User: The target is the molybdopterin synthase sulfur carrier subunit from TACK group archaea: MMKIKVKFFALIRELAGTKEIEIECREGMKISDLLRELTNTLPDKFREYVFEGSEVSKSLIILVNGKGISEMKGLETELKDSDEIALLPPVSGG

The starting binder is a nanobody: QVQLVESGGGLVQPGGSLRLSCAASGFTSSIHQVAWFRQAPGKEREGVSWLATRFSIKTYVDSVKDRFTISRHNANNTVYLQMNMLKPEDTAIYYCAASRNPTFYREEEYFDYWGQGTQVTVSS

This is the structural model for those sequences.
Amino acid sequence: MMKIKVKFFALIRELAGTKEIEIECREGMKISDLLRELTNTLPDKFREYVFEGSEVSKSLIILVNGKGISEMKGLETELKDSDEIALLPPVSGG
Amino acid sequence: QVQLVESGGGLVQPGGSLRLSCAASGFTSSIHQVAWFRQAPGKEREGVSWLATRFSIKTYVDSVKDRFTISRHNANNTVYLQMNMLKPEDTAIYYCAASRNPTFYREEEYFDYWGQGTQVTVSS
Repeated sequence: MMKIKVKFFALIRELAGTKEIEIECREGMKISDLLRELTNTLPDKFREYVFEGSEVSKSLIILVNGKGISEMKGLETELKDSDEIALLPPVSGG
Repeated sequence: QVQLVESGGGLVQPGGSLRLSCAASGFTSSIHQVAWFRQAPGKEREGVSWLATRFSIKTYVDSVKDRFTISRHNANNTVYLQMNMLKPEDTAIYYCAASRNPTFYREEEYFDYWGQGTQVTVSS
């Protein structure tokens, strides 16, 4: 079992109903798996923001320990024990 | 129906620890969230810690973060609140609550079942 922390910022905090959560999960969980489980548990407005249809919204910013997943394996990035995940809305114009 | 019974409250000195237990019985498979709330004298009841049972999502009110830990033992349908580094401000009646709502919400009105409460007193 791993323990990870997910932090929600700006609008996403309101959609999730909390600013952060702690999750216990199995080894080998990926960002894509995490997002699916969160949208199955958190309010529907959270899912509607995170997904555009069946795909993760391209405007969602996802950091693992401060590093954008685009610099890693994207949605296939594997989570490790004690990882901190941040979900942020896009930074448009600033 | 679901019945919740709290235990483990008591008198403890500042800096001490207590572990509260919430034993659930009845139709416990319908429970998707368990939480601890507390009510200090003269105050409104406030949420302390929440656990979504399906995905093991946990959250805490800021004032108890890093001091309190919520956990679940599935074998006996019991949820625990480990309270460390207790402060006089933690003095309250602590209530266990459970929700049938599969969606994670922290607000008191989403909780369908409540225990009778257990007193925690932190005093020198």

Where do they meet?

Advisor: The nanobody's CDR2 runs alongside the target's strand from Glu20 to Cys25 and reaches the helix bearing Leu34, Glu37 and Thr41. CDR3 meets the target at Gly17, Thr18 and Thr41 to Pro43. Numbering is sequential along each chain, not by an antibody scheme. All structures and binding effects here are predictions, not experimental findings.

User: Would valine in place of the binder's Ile57, with serine in place of Thr103, be a gain or a loss?

Advisor: A large predicted loss. Ile57 in CDR2 rests against the target's Ile21 and Thr41, and Thr103 in CDR3 against its Pro43. The mutant has no reliable placement. Each change removes a carbon, perhaps loosening the fit, but their effects cannot be separated.

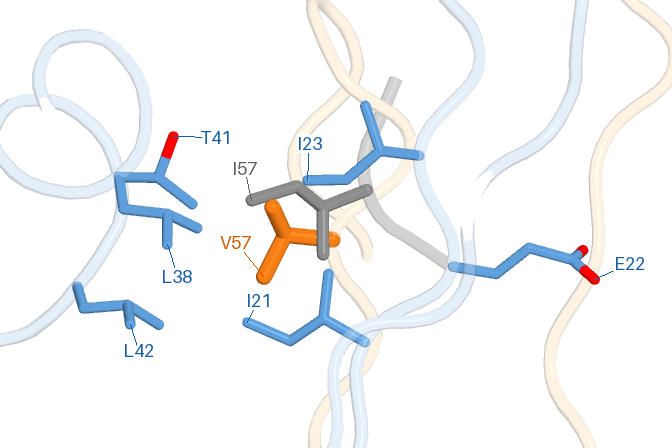
Valine in place of Ile57 near the target's Ile21 and Thr41, with the old side chain gray, the new orange and target residues blue. These views use one predicted model apiece and draw its polar contacts as dashes; the text goes by what most predictions agree on, which may be fewer bonds.

User: Does tyrosine in place of Phe104 improve or worsen binding?

Advisor: It is predicted to worsen it greatly. Phe104 in CDR3 makes a backbone hydrogen bond with the target's Thr41 and lies against Thr41 and Leu42. Tyrosine leaves the pose uncertain, possibly because its hydroxyl lacks a partner there.

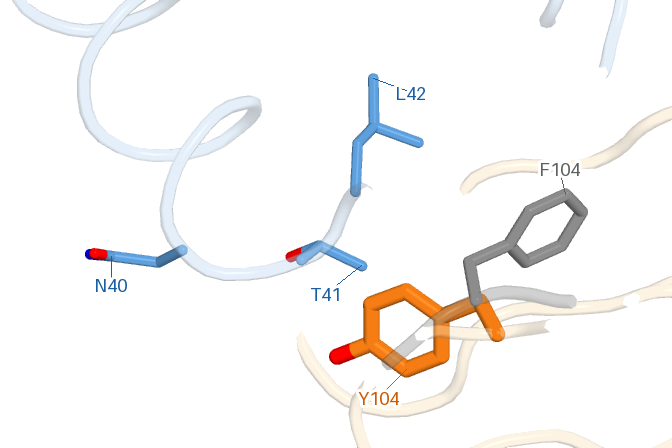
Tyrosine in place of Phe104, overlaid on the earlier pose by the target's Thr41 and Leu42.

User: Is this binder improved by lysine in place of Ile57?

Advisor: It appears not; predicted binding worsens sharply. No dependable complex emerges. Burying a charge against the target's Ile21 and Thr41, where isoleucine offers a hydrocarbon surface, is probably costly.

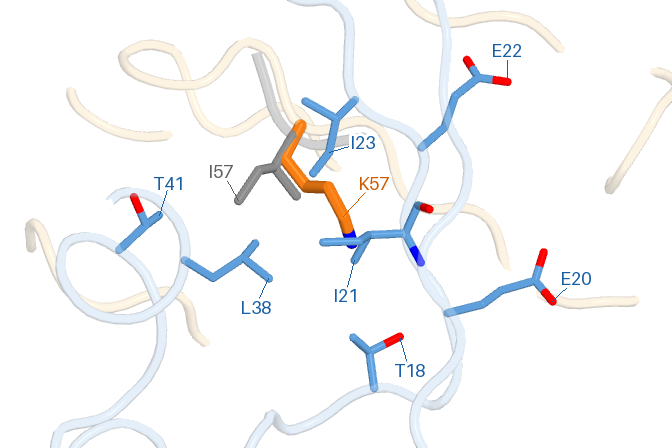
Lysine in place of Ile57, overlaid on the earlier pose by the target's Ile21 and Thr41.

User: How does tyrosine in place of Phe55 affect recognition of the target?

Advisor: Predicted recognition suffers badly. This CDR2 ring nestles among the target's Ile23, Met29, Leu34 and Glu37, and the mutant finds no convincing fit. That mostly greasy patch may have little tolerance for a polar group.

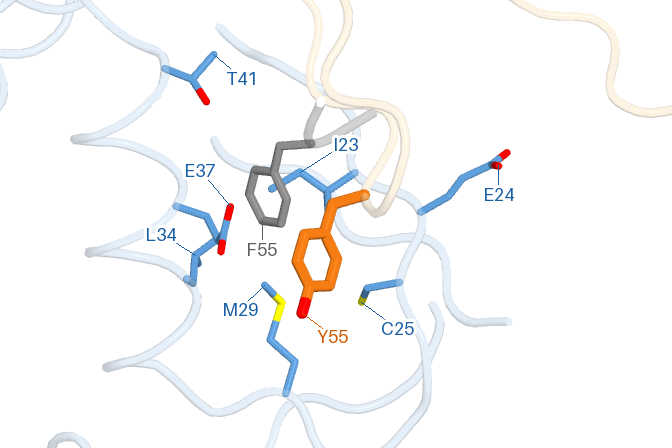
Tyrosine in place of Phe55, with the target's Ile23, Met29, Leu34 and Glu37.

User: Would phenylalanine in place of Tyr105 be a gain or a loss?

Advisor: A large loss in the predictions. Tyr105 in CDR3 leans on the target's Pro43, and without its hydroxyl the binder cannot be placed reliably. Phenylalanine keeps the ring, so that contact does not explain the result.

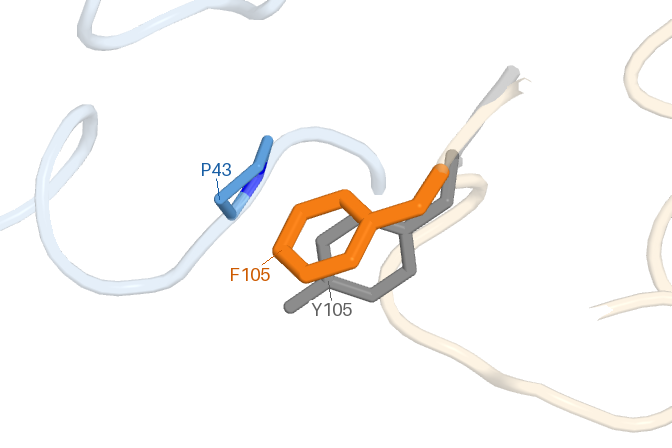
Phenylalanine in place of Tyr105, overlaid on the earlier pose by the target's Pro43.

User: Can you tell me whether lysine in place of Arg106 improves or worsens binding?

Advisor: It improves predicted binding, and this mutant becomes the running best. Arg106 in CDR3 hydrogen-bonds to the backbone of the target's Gly17 and touches Thr18. Lysine still touches Thr18 and moves its hydrogen bond there, while the binder's Thr59 gains contact with the target's Ile21. The slimmer side chain may settle more easily against this loop.

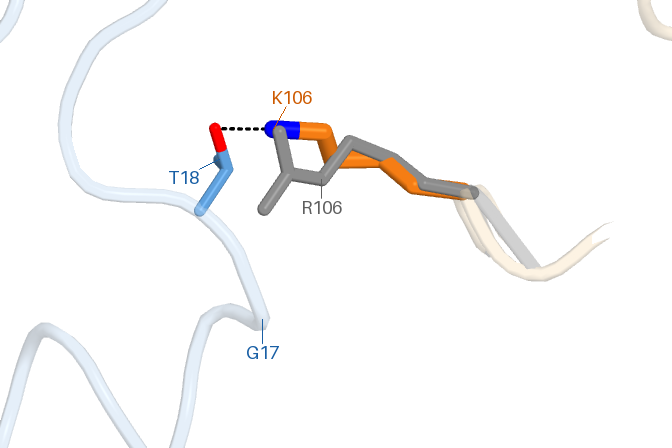
Lysine in place of Arg106, with the target's Gly17 and Thr18.

User: Is the running best improved by asparagine in place of Ser56?

Advisor: It appears not; predicted binding hardly changes, so serine stays. Ser56 in CDR2 sits against the target's Glu24, sharing a backbone hydrogen bond, whereas asparagine only grazes that strand. New contacts may compensate: the binder's Arg54 bonds to the target's Asn40 backbone, its Phe55 reaches Leu38, and its Phe104 reaches Thr18.

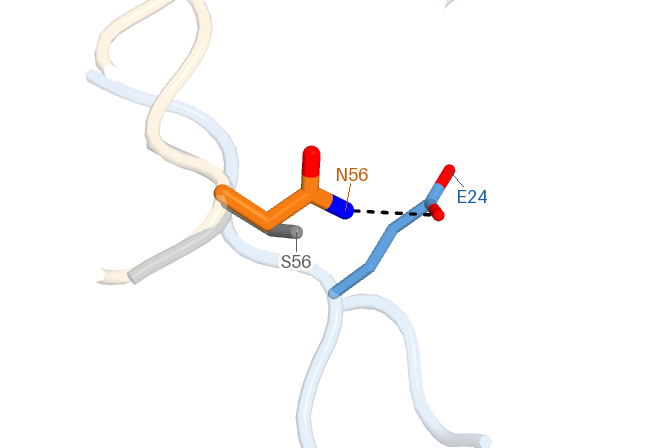
Asparagine in place of Ser56, with the target's Glu24.

User: What does valine in place of Thr103 do to recognition?

Advisor: Recognition is predicted to suffer greatly, with no trustworthy pose. Valine has nearly threonine's shape, so the contact with the target's Pro43 offers no clear explanation. The earlier serine kept a hydroxyl but came with another change, leaving that group's role unsettled.

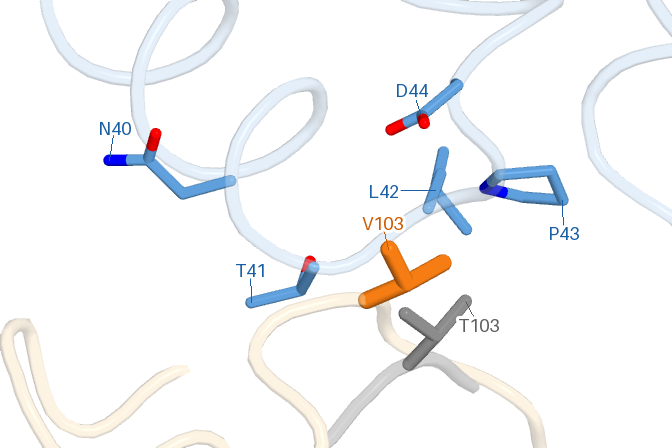
Valine in place of Thr103, with the target's Asn40 to Asp44.

User: Would proline in place of Lys58 be a gain or a loss?

Advisor: A large computed loss. Lys58 in CDR2 pairs its backbone with the target's Glu22 and forms a salt bridge with Glu24. Proline has neither a backbone NH nor a charge, which plausibly explains why the mutant has no settled position.

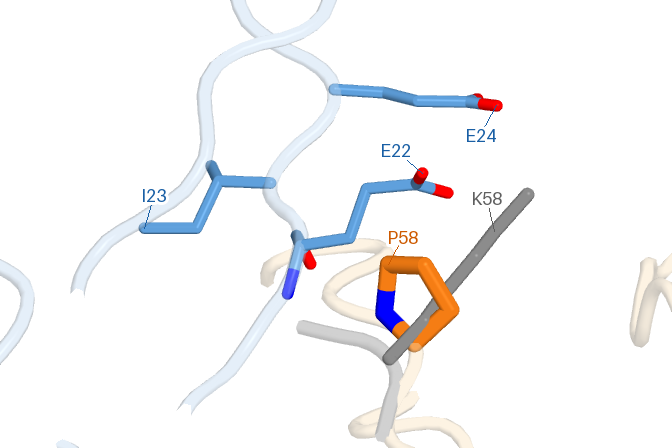
Proline in place of Lys58, overlaid on the earlier pose by the target's Glu22 to Glu24.

User: Does tryptophan in place of Phe104 improve or worsen binding?

Advisor: Neither; it looks neutral in the predictions and is not kept. Tryptophan preserves the backbone bond to the target's Thr41 and the contacts with Thr41 and Leu42. Bulk alone therefore seems an unlikely reason for tyrosine's loss.

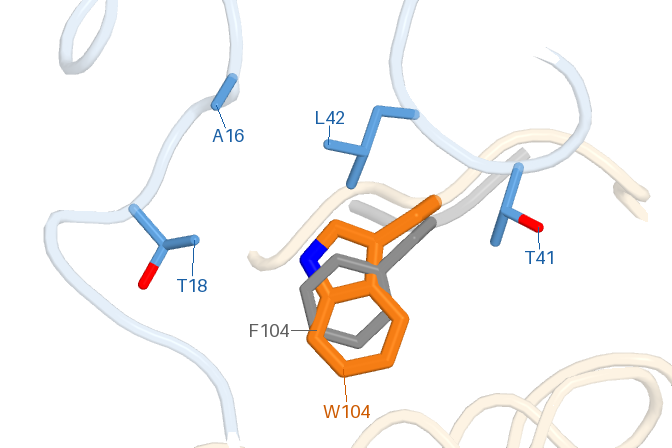
Tryptophan in place of Phe104, with the target's Thr18, Thr41 and Leu42.

User: Is the binder improved by histidine in place of Lys106?

Advisor: It appears not; predicted binding is about the same, and lysine stays. Histidine touches the target's Thr18 without hydrogen-bonding to it, and the binder's Thr59 loses its bond to the target's Glu20 backbone. Neither bond seems indispensable.

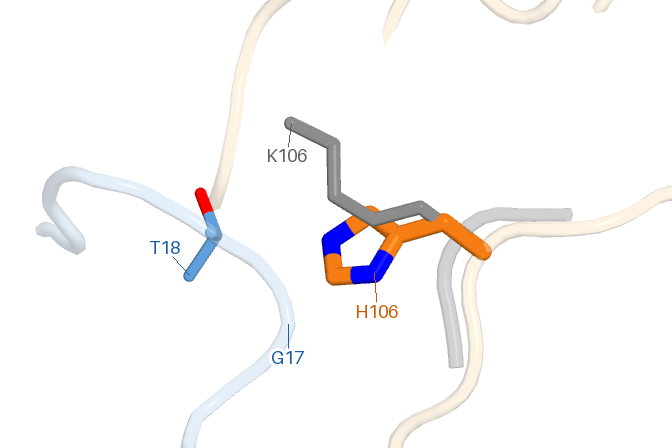
Histidine in place of Lys106, with the target's Gly17 and Thr18.

User: Could you help me understand how glutamine in place of Ala52 affects recognition?

Advisor: Modelled recognition suffers severely. Ala52 in CDR2 only brushes the target's Thr41, and glutamine yields no credible complex. The longer, polar side chain may crowd the interface or the binder's own loops.

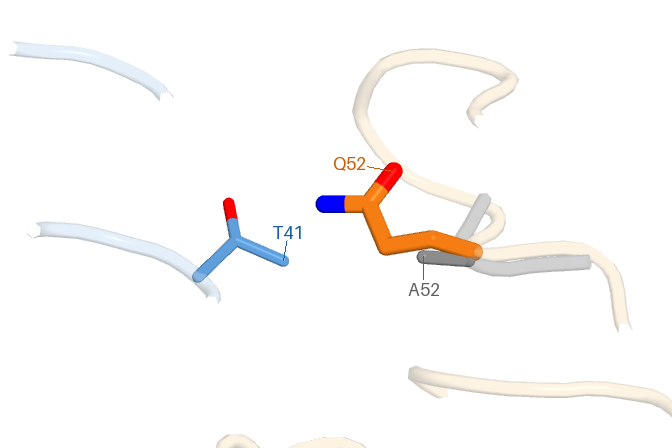
Glutamine in place of Ala52, overlaid on the earlier pose by the target's Thr41.

User: Would glycine in place of Ser56 be a gain or a loss?

Advisor: A large predicted loss, with the pose left in doubt. Asparagine is tolerated despite losing the backbone bond to the target's Glu24, so that bond alone is an unlikely explanation. Glycine may make CDR2 too flexible.

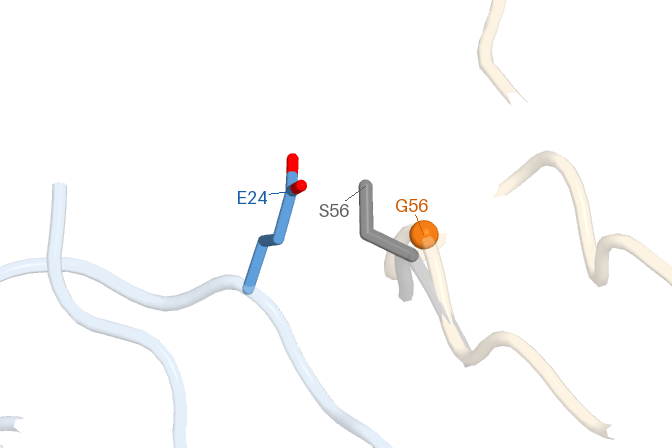
Glycine in place of Ser56, overlaid on the earlier pose by the target's Glu24.

User: With Lys106 now present, does tyrosine in place of Phe104 improve or worsen binding?

Advisor: It again worsens predicted binding greatly. Phenylalanine's hold on the target's Thr41 and Leu42 gives way to an unreliable pose, so the apparent dislike of this hydroxyl persists in both backgrounds.

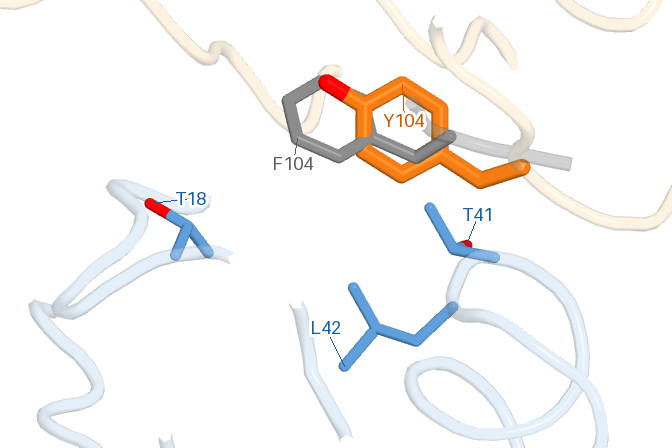
Tyrosine in place of Phe104, with the target's Thr18, Thr41 and Leu42.

User: Is the binder improved by methionine in place of Phe104?

Advisor: It appears so in the predictions, and this becomes the running best, retaining Lys106. Methionine keeps the backbone bond to the target's Thr41 but gives up the close packing with Thr41 and Leu42. The binder's Phe55 also loses the target's Leu34, its Thr59 loses Ile21, and its Lys106 loses the bond to Thr18. These losses do not explain the gain, though a flexible, nonpolar side chain might ease the fit.

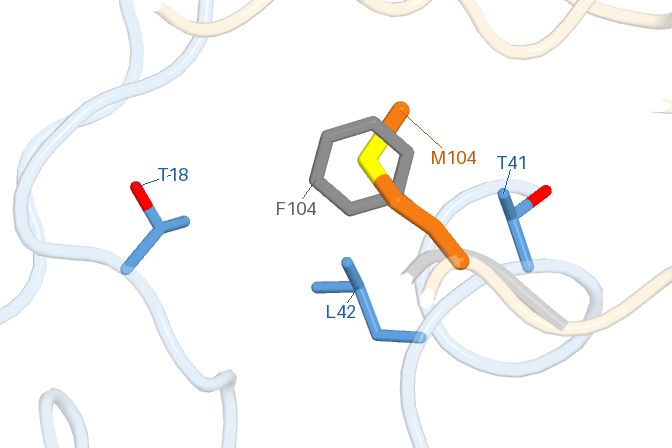
Methionine in place of Phe104, with the target's Thr18, Thr41 and Leu42.

User: What effect does asparagine in place of Phe55 have on recognition?

Advisor: Predicted recognition drops steeply. The ring now touches the target's Ile23, Cys25, Met29 and Glu37, and with asparagine no clear binding mode remains. A small, polar amide is probably a poor cover for this patch.

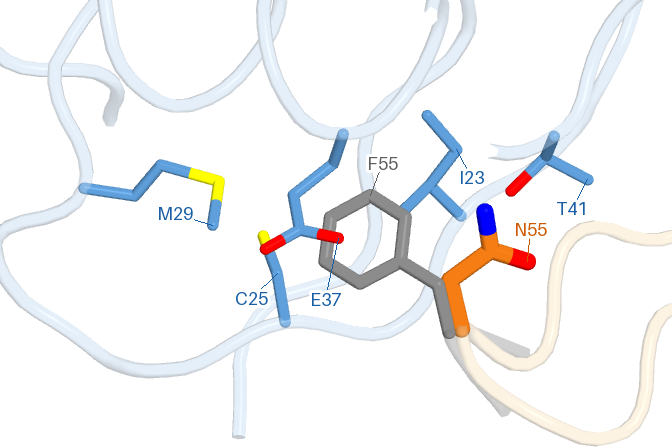
Asparagine in place of Phe55, overlaid on the earlier pose by the target's Ile23, Cys25, Met29 and Glu37.

User: Would asparagine in place of Phe55, together with arginine in place of Lys58, be a gain or a loss?

Advisor: A large predicted loss. The mutant cannot be positioned reliably, although arginine retains the charge lysine offers the target's Glu24. Asparagine alone does similar damage, so this says little about arginine.

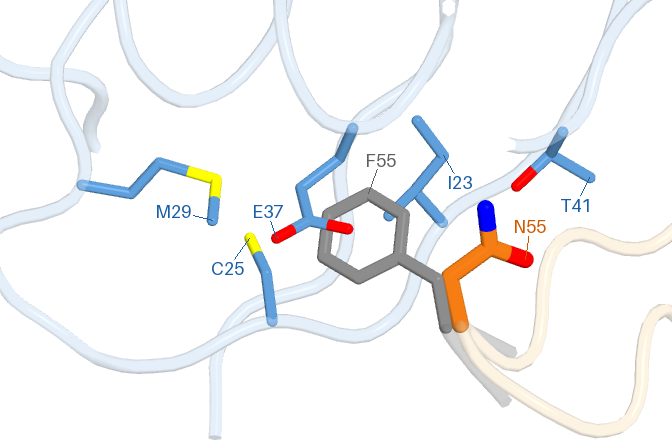
Asparagine in place of Phe55, overlaid on the earlier pose by the target's Ile23, Cys25 and Met29.

User: Does phenylalanine in place of Pro102 improve or worsen binding?

Advisor: It worsens predicted binding. Either residue at this CDR3 position only skims the target's Asn40 and Thr41, and the binder's Lys65 actually gains contact with the target's Glu20. The contacts do not account for the decline; proline may help shape the loop.

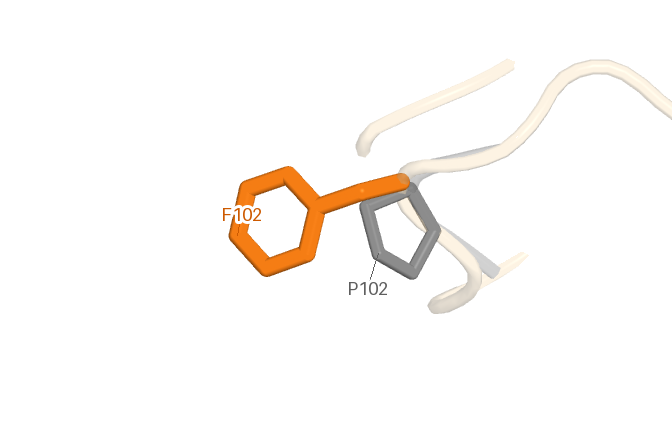
Phenylalanine in place of Pro102, with no target residue close enough to draw.

User: Is the binder improved by threonine in place of Ser56 with arginine in place of Lys58?

Advisor: It appears so; predicted binding improves, and both changes are kept. Threonine retains the backbone bond to the target's Glu24 and adds packing against it. Arginine retains the backbone bond to Glu22 and forms salt bridges with both glutamates, where lysine bridges only to Glu24. The binder's Phe55 also regains the target's Leu34. Threonine favors strands and arginine's broad charged tip suits neighboring acids, but neither can be credited separately.

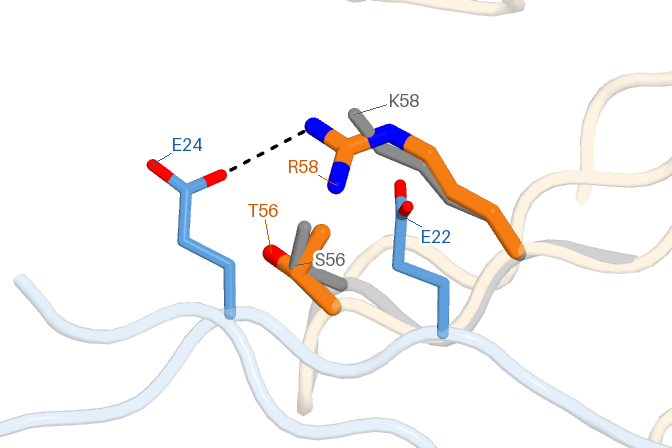
Threonine in place of Ser56 and arginine in place of Lys58, with the target's Glu22 and Glu24.

User: Which design is best overall, and what does this target want?

Advisor: The best carries Thr56, Arg58, Met104 and Lys106, and is predicted to bind far better than the start, with a confidently modelled interface: QVQLVESGGGLVQPGGSLRLSCAASGFTSSIHQVAWFRQAPGKEREGVSWLATRFTIRTYVDSVKDRFTISRHNANNTVYLQMNMLKPEDTAIYYCAASRNPTMYKEEEYFDYWGQGTQVTVSS

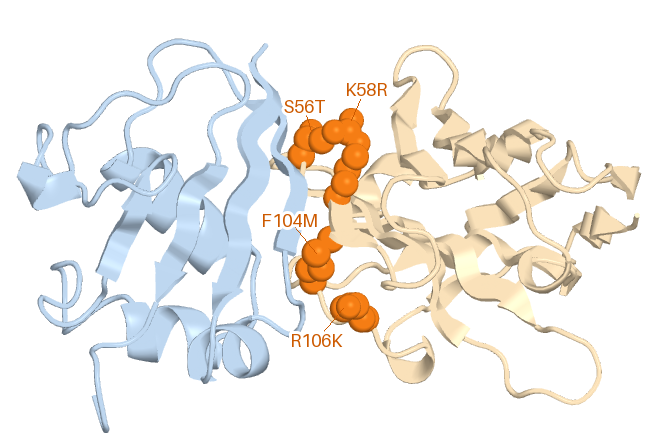
The final complex, with the target pale blue, the binder pale orange and the changed side chains as orange spheres.

The predictions favor a CDR2 that pairs with the target's strand, here through Thr56 and Arg58 at its acidic Glu24 and Glu22. They favor nonpolar Phe55 on the target's patch around Ile23, Met29 and Leu34, and Ile57 against its Ile21 and Thr41. Around these, the binder's Thr59 supplies hydrogen bonds, and its Arg54, Asp62 and Lys65 form salt bridges with the target's Glu37, Lys19 and Glu20 respectively, though no mutant tests those positions.

In CDR3, they favor methionine at 104, with its backbone bonded to the target's Thr41, Tyr105 against the target's Pro43, and lysine or similarly rated histidine at 106. Pro102 and Thr103 are best retained.

They argue against polar groups at binder position 55, a charge at 57, glutamine at 52, glycine at 56, proline at 58 and tyrosine at 104. Here, adding or removing a single hydroxyl can undo the predicted fit.